An arginine on a strand of the target, a DUF1330 domain-containing protein from Gammaproteobacteria, meets two helices of an 86-residue minibinder at once. Neighbouring strands, loops and a helical surface complete the site.

Target sequence: MAAYLLAVCEVTNRTEELKEYQVKSAELIAKYGGKYVIRGPSAENIEGDGLQGKFVVLSKWQSIDDVHAFVNGDEYQNNVKHLRDGTGNYHIAIYEGA

Starting binder sequence: GNFSDKELEKILEEMINAKDFEKTLKGYFNSFTAKEFKKLLKELAKEIQDFGTSEGVDFDKLDQLEEYYQILYKYFKKKEAEEANQ

This is the structural model for those sequences.
Amino acid sequence: MAAYLLAVCEVTNRTEELKEYQVKSAELIAKYGGKYVIRGPSAENIEGDGLQGKFVVLSKWQSIDDVHAFVNGDEYQNNVKHLRDGTGNYHIAIYEGA
Amino acid sequence: GNFSDKELEKILEEMINAKDFEKTLKGYFNSFTAKEFKKLLKELAKEIQDFGTSEGVDFDKLDQLEEYYQILYKYFKKKEAEEANQ
């Protein structure tokens, strides 16, 4: 079953370290088999203000096990995740679907 | 007011390629309606999506486009508020 890693991102402090995070997280996501399918703000907001001005990053993966290997792995947790500390408000979840 | 979709696309590209995106945008502020700002945001969102999901992403450019989106969104909200008070 395909898996999806969703991040809703509100950047409040755009640092050089956040730029490094973007590069390194993309490299790790590719290494662990993820592919970006959405990156950016909504094309249109239909109802509510919860997503207005926020970016969505959605990656598609062959399985939830691959997402776990990335998200829970030492490479992300120890070397990459901290690069976005203090840069914004992030809501991150894993979904399974088609 | 009264910019066509193609004119807005050209102006957006001009601003993206300018030395100072925000200064260039400020020069257009009184010329754009909130609806036209919304069209610019939609077009920039499409560019970010297409660029950010392509192979061999230039992350310096992607970061720049994302920053420009935030600036454009700020000015859209300002224009939207101005029109609400008329």

All structures and binding changes described here are computational predictions, not measurements. Each candidate is made from the working design, the best so far, and its mutations are carried forward only where stated.

## Candidate 1

The mutation is I to D at position 48, where binder helix 3 rests against target P41. In simulations of the complex, this variant is predicted to bind far less favorably than the starting design. No reliable bound arrangement emerges, possibly because a charged carboxylate is a poor partner for the nonpolar proline ring.

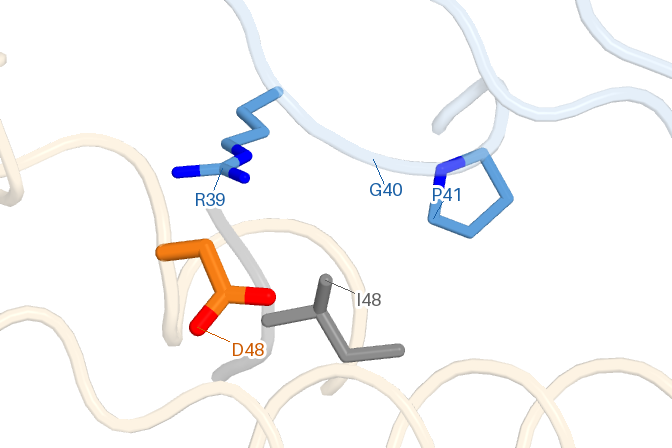
I to D at position 48, with the old side chain gray, the new one orange, and target R39, G40 and P41 blue. Each close-up shows one of several predicted models, with close polar atoms joined by dashes; the text counts only contacts that most of the models share.

## Candidate 2

L to A at position 62 shortens a helix 4 side chain lying against target R39. Per the model, this probably leaves recognition of the target intact. Alanine only grazes R39, but binder F59 now reaches that arginine and binder I48 meets target F55, which may compensate.

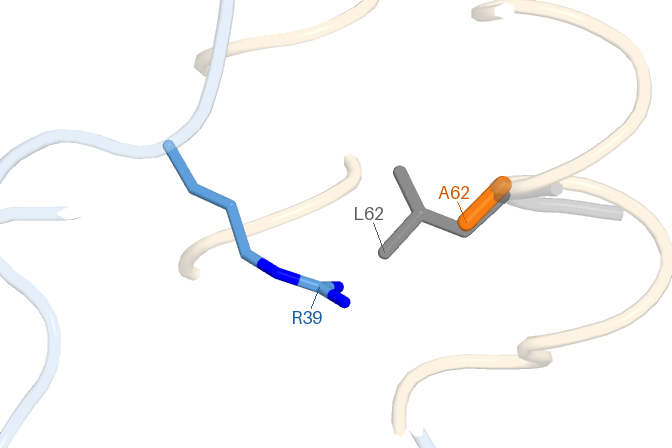
L to A at position 62, beside target R39.

## Candidate 3

K to E at position 10, away from the interface, accompanies E to Q at position 66, whose glutamate forms a salt bridge with target R14 and contacts target Q22 and F55. With both mutations, the predicted association seems to hold. Glutamine keeps the Q22 and F55 contacts, and a new hydrogen bond from binder Q70 to R14 may offset the lost salt bridge.

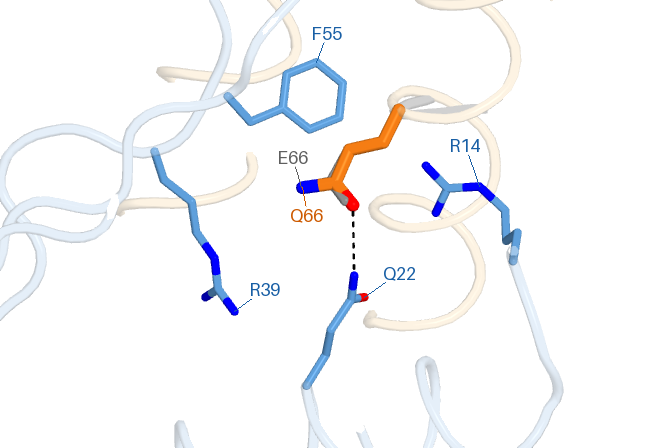
E to Q at position 66, with target R14, Q22, R39 and F55.

## Candidate 4

F to L at position 59 replaces a helix 4 ring that covers helical target residues Q22, V23 and A26. In this variant, the binder's modelled hold is essentially unchanged. Leucine touches only V23, suggesting that the ring's wider coverage adds little by itself.

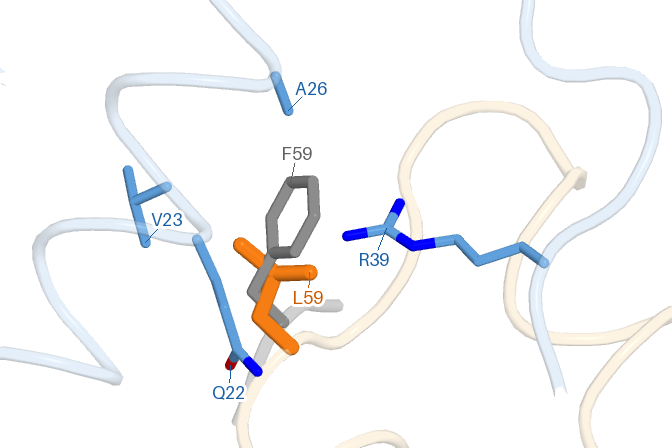
F to L at position 59, with target Q22, V23, A26 and R39.

## Candidate 5

F to Y at position 59 adds a hydroxyl to the same ring over target Q22, V23 and A26. In simulations, the variant is predicted to bind more favorably, and it becomes the working design. Tyrosine preserves that packing while also touching and hydrogen bonding to target R39, a likely source of the gain. The backbone of binder G52 now bonds to R39 too, and binder Q70 engages target R14 and F55.

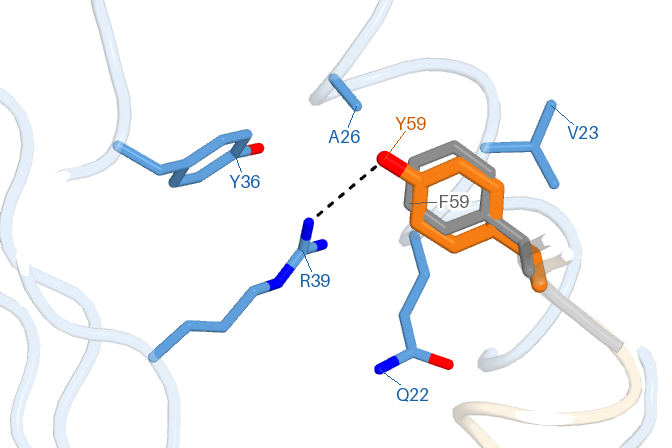
F to Y at position 59, with target Q22, V23, A26, Y36 and R39.

## Candidate 6

Y to N at position 59 puts a small amide in place of the ring linking the target's helical surface to its R39. Per the model, this probably impairs recognition severely. Asparagine contacts only target V23, and the salt bridge from binder D60 to target K19 disappears. A polar group apparently cannot substitute for tyrosine's reach and nonpolar surface.

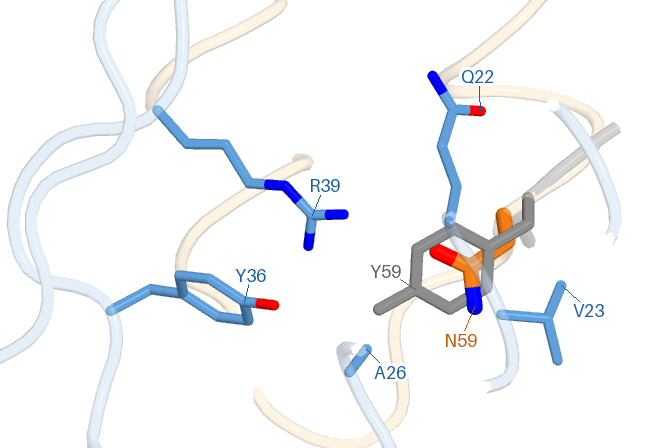
Y to N at position 59, with target Q22, V23, A26, Y36 and R39.

## Candidate 7

Y to F at position 73 removes the hydroxyl from a helix 4 ring resting on target loop residues Q52 and G53. With this mutation, the predicted association seems to improve, and the working design adopts it. The contacts stay the same and do not explain the gain, although phenylalanine may be easier to withdraw from water.

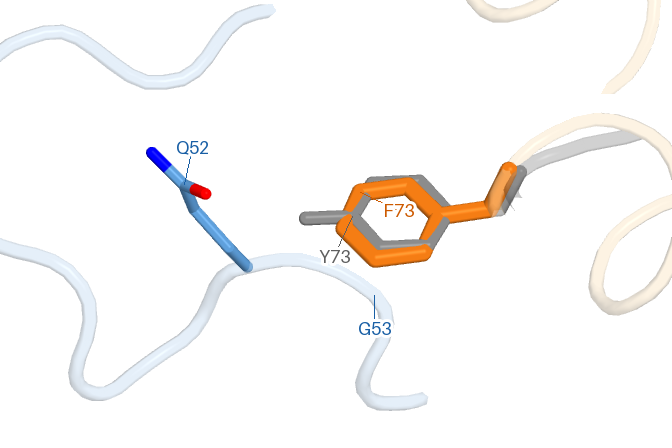
Y to F at position 73, beside target Q52 and G53.

## Candidate 8

K to Q at position 78 neutralizes a helix 4 residue with no persistent target contact. In this variant, the binder's computed hold is about the same. Glutamine also stays clear of the target, presumably the reason it matters little.

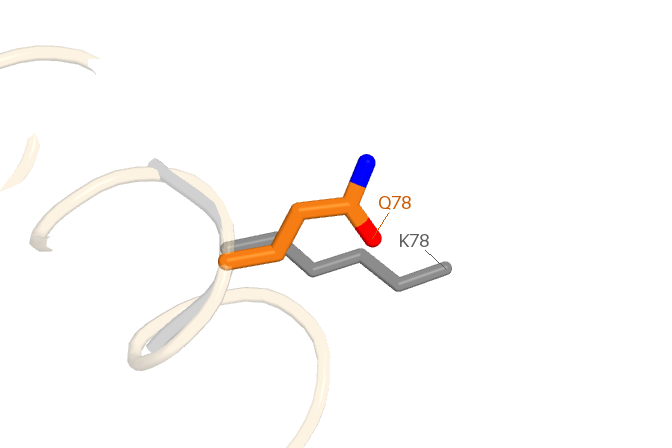
K to Q at position 78, with no target residue close enough to draw.

## Candidate 9

D to N at position 60 alters the helix 4 residue that forms a salt bridge with target K19. From simulations, the variant is expected to bind less favorably than the working design. Asparagine still hydrogen bonds to K19, but binder Y59 loses its contacts with target R39. Both the missing charge attraction and this neighbouring shift may contribute.

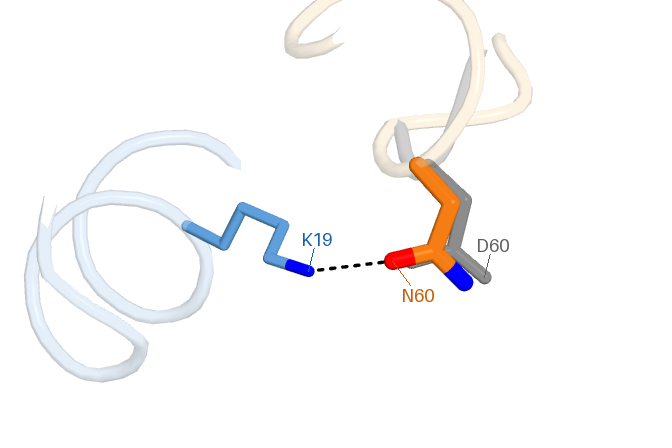
D to N at position 60, beside target K19.

## Candidate 10

A to L at position 45 enlarges a helix 3 side chain that sits against target P41. Per the model, this probably impairs recognition greatly. The binder can no longer be placed with confidence, perhaps because leucine needs more room than this close approach allows.

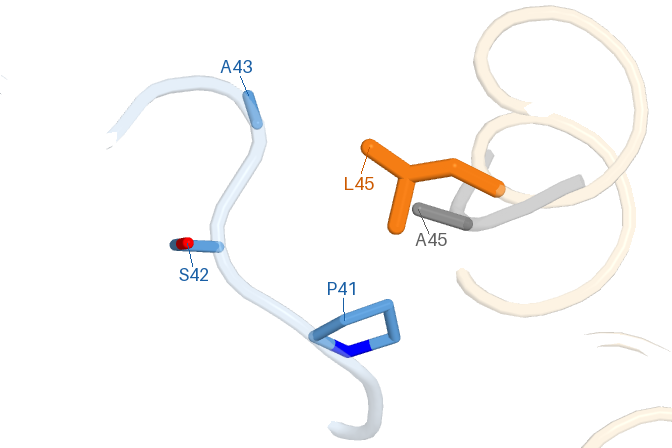
A to L at position 45, with target P41, S42 and A43.

## Candidate 11

F to V at position 51, in helix 3, comes with G to K at position 56, in the following loop. Neither original residue consistently touches the target. With the pair, the predicted association seems to improve, and both enter the working design. The new residues also lack lasting target contacts, and binder T53 no longer touches target Y36. The contacts leave the gain unexplained, and neither mutation can be credited alone.

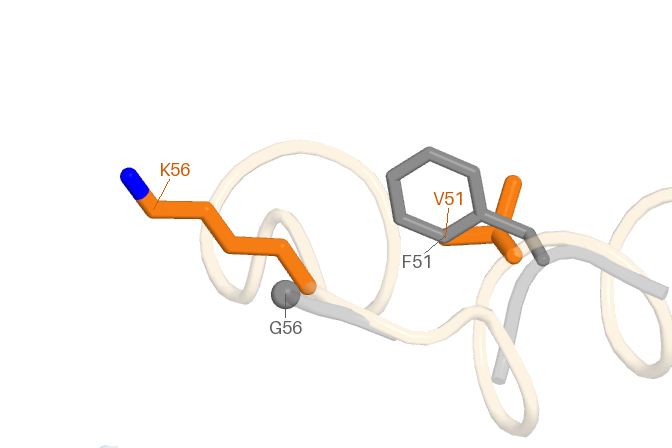
F to V at position 51 and G to K at position 56, with no target residue near enough to draw.

## Candidate 12

Q to L at position 70 replaces a helix 4 amide that hydrogen bonds to target R14 and the target V11 backbone and leans on target F55. In this variant, the binder's expected hold is roughly unchanged. Leucine retains only the F55 contact. Binder E66 loses its salt bridge to R14, while binder D63 gains a backbone hydrogen bond with it. The lost polar contacts appear replaceable.

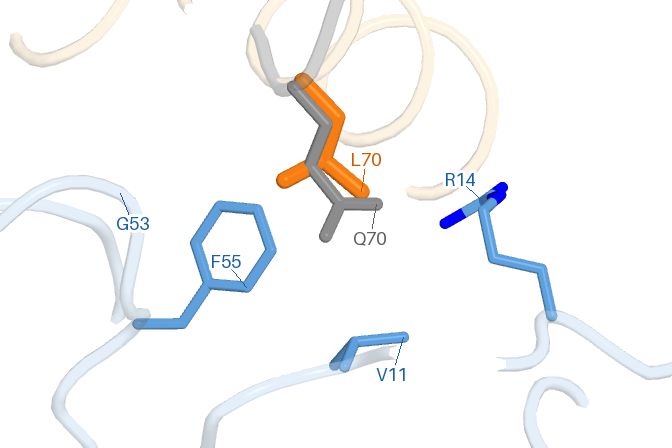
Q to L at position 70, with target V11, R14, G53 and F55.

## Candidate 13

A to F at position 45 introduces a ring where a methyl group meets target P41. In simulations, the variant's computed binding is far less favorable than that of the working design. Phenylalanine spreads over target P41, S42 and A43, but binder K42, Q49 and G52 lose polar bonds to target E44, V37 and R39, respectively. As with leucine, bulk probably keeps helix 3 from seating.

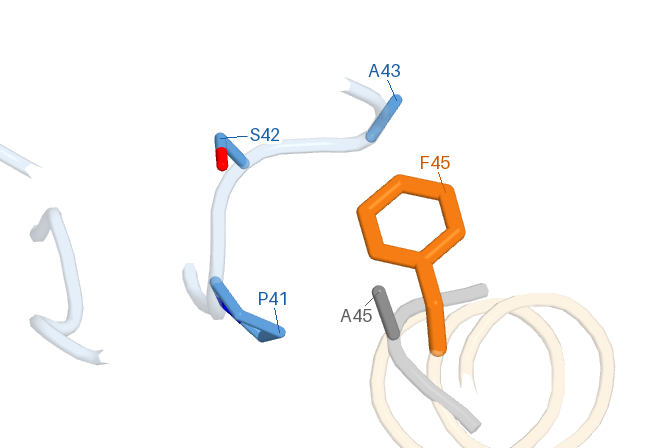
A to F at position 45, with target P41, S42 and A43.

## Candidate 14

K to G at position 77 removes a helix 4 side chain that hydrogen bonds to target Q52. Per the model, recognition probably remains intact. Glycine makes no lasting contact, so this peripheral bond seems to contribute little.

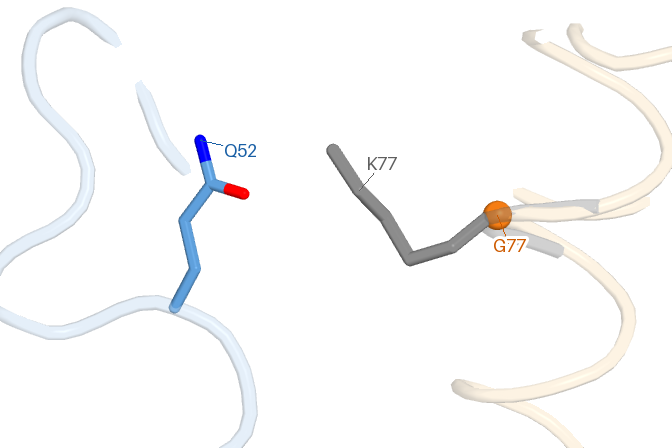
K to G at position 77, beside target Q52.

## Candidate 15

G to W at position 52 is paired with D to E at position 63. The glycine backbone bonds to target R39, while the aspartate forms a salt bridge with target R14 and touches target K19. With these mutations, the predicted association seems to deteriorate sharply. Tryptophan contacts target Y36, I38 and R39, and glutamate pairs with K19 instead of R14. Binder Y59 disengages from R39, and binder Q49 from target V37. Crowding by tryptophan is plausible, but the two effects cannot be separated.

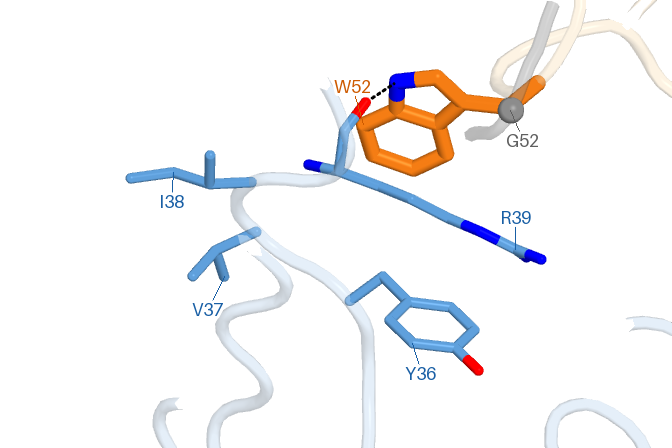
G to W at position 52, with target Y36, V37, I38 and R39.

## Candidate 16

Q to K at position 49 accompanies Q to R at position 70. The first glutamine hydrogen bonds to the target backbone at V37 and R39, and the second contacts target V11, R14 and F55. In this variant, the binder's modelled hold is much weaker. Lysine merely brushes R39, while the new arginine touches V11 and brings positive charge near R14, which loses its salt bridge to binder E66. Lost backbone bonds, repulsion or both could be responsible.

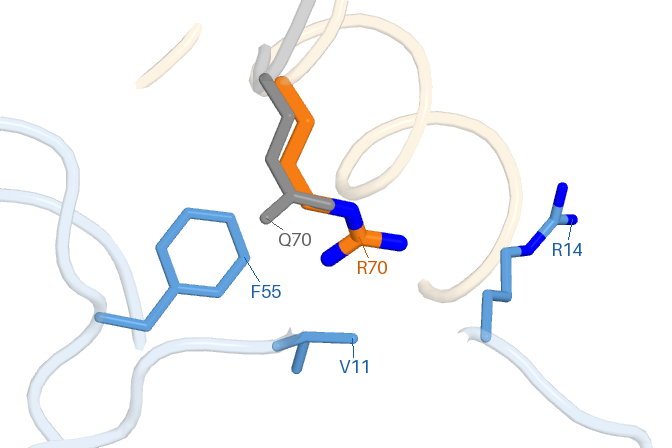
Q to R at position 70, with target V11, R14 and F55.

## Candidate 17

E to D at position 67 shortens an acidic helix 4 residue lying against target R14. In simulations, the variant is predicted to bind about as favorably as the working design. Aspartate keeps both the contact and the charge, which likely accounts for the tolerance.

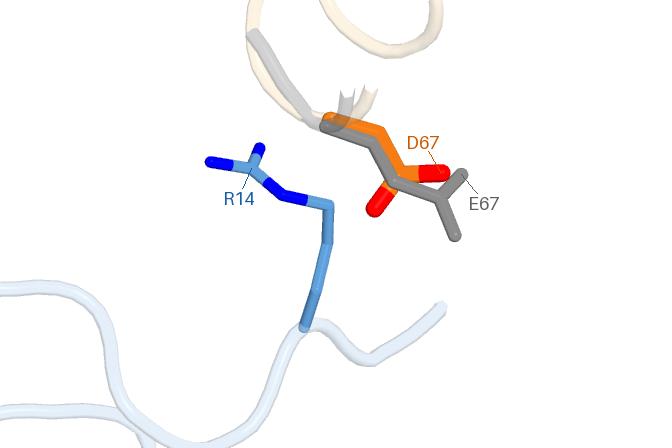
E to D at position 67, beside target R14.

## The resulting design

The best design overall is candidate 11, predicted to bind far more favorably than the start. It carries F to V at position 51, G to K at position 56, F to Y at position 59 and Y to F at position 73.

Final binder sequence: GNFSDKELEKILEEMINAKDFEKTLKGYFNSFTAKEFKKLLKELAKEIQDVGTSEKVDYDKLDQLEEYYQILFKYFKKKEAEEANQ

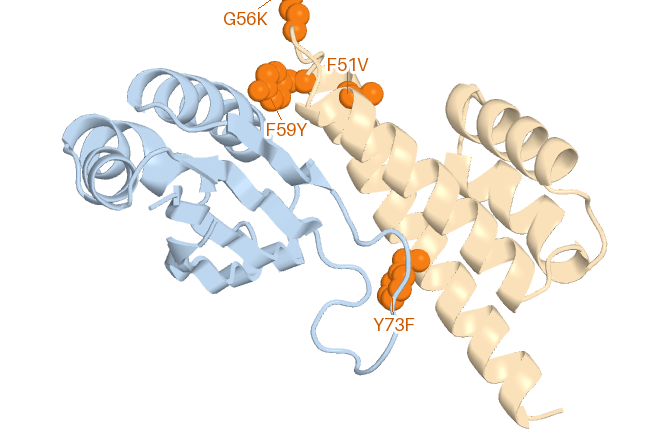
The whole final complex, with the target pale blue, the binder pale orange and side chains that differ from the start as orange spheres.

Against this target, the predictions favor a closely seated binder helix 3, with a small alanine at position 45 and a nonpolar isoleucine at 48 against target P41. Binder Q49 and G52 hydrogen bond to the target strand bearing R39 and appear worth keeping, although each changes only alongside another mutation. Binder V51 and K56 are favored as a pair, for reasons that remain unclear.

On binder helix 4, the predictions favor tyrosine at position 59 to link the target's helical surface with R39, an acidic residue at 60 opposite target K19, and phenylalanine at 73 over target Q52 and G53. Binder positions 62, 66, 67, 70 and 77 each tolerate a substitution. The predictions argue against bulk at binder position 45, negative charge at 48 and a short polar residue at 59, and, less certainly, against bulk at 52 and positive charge at 49 or 70.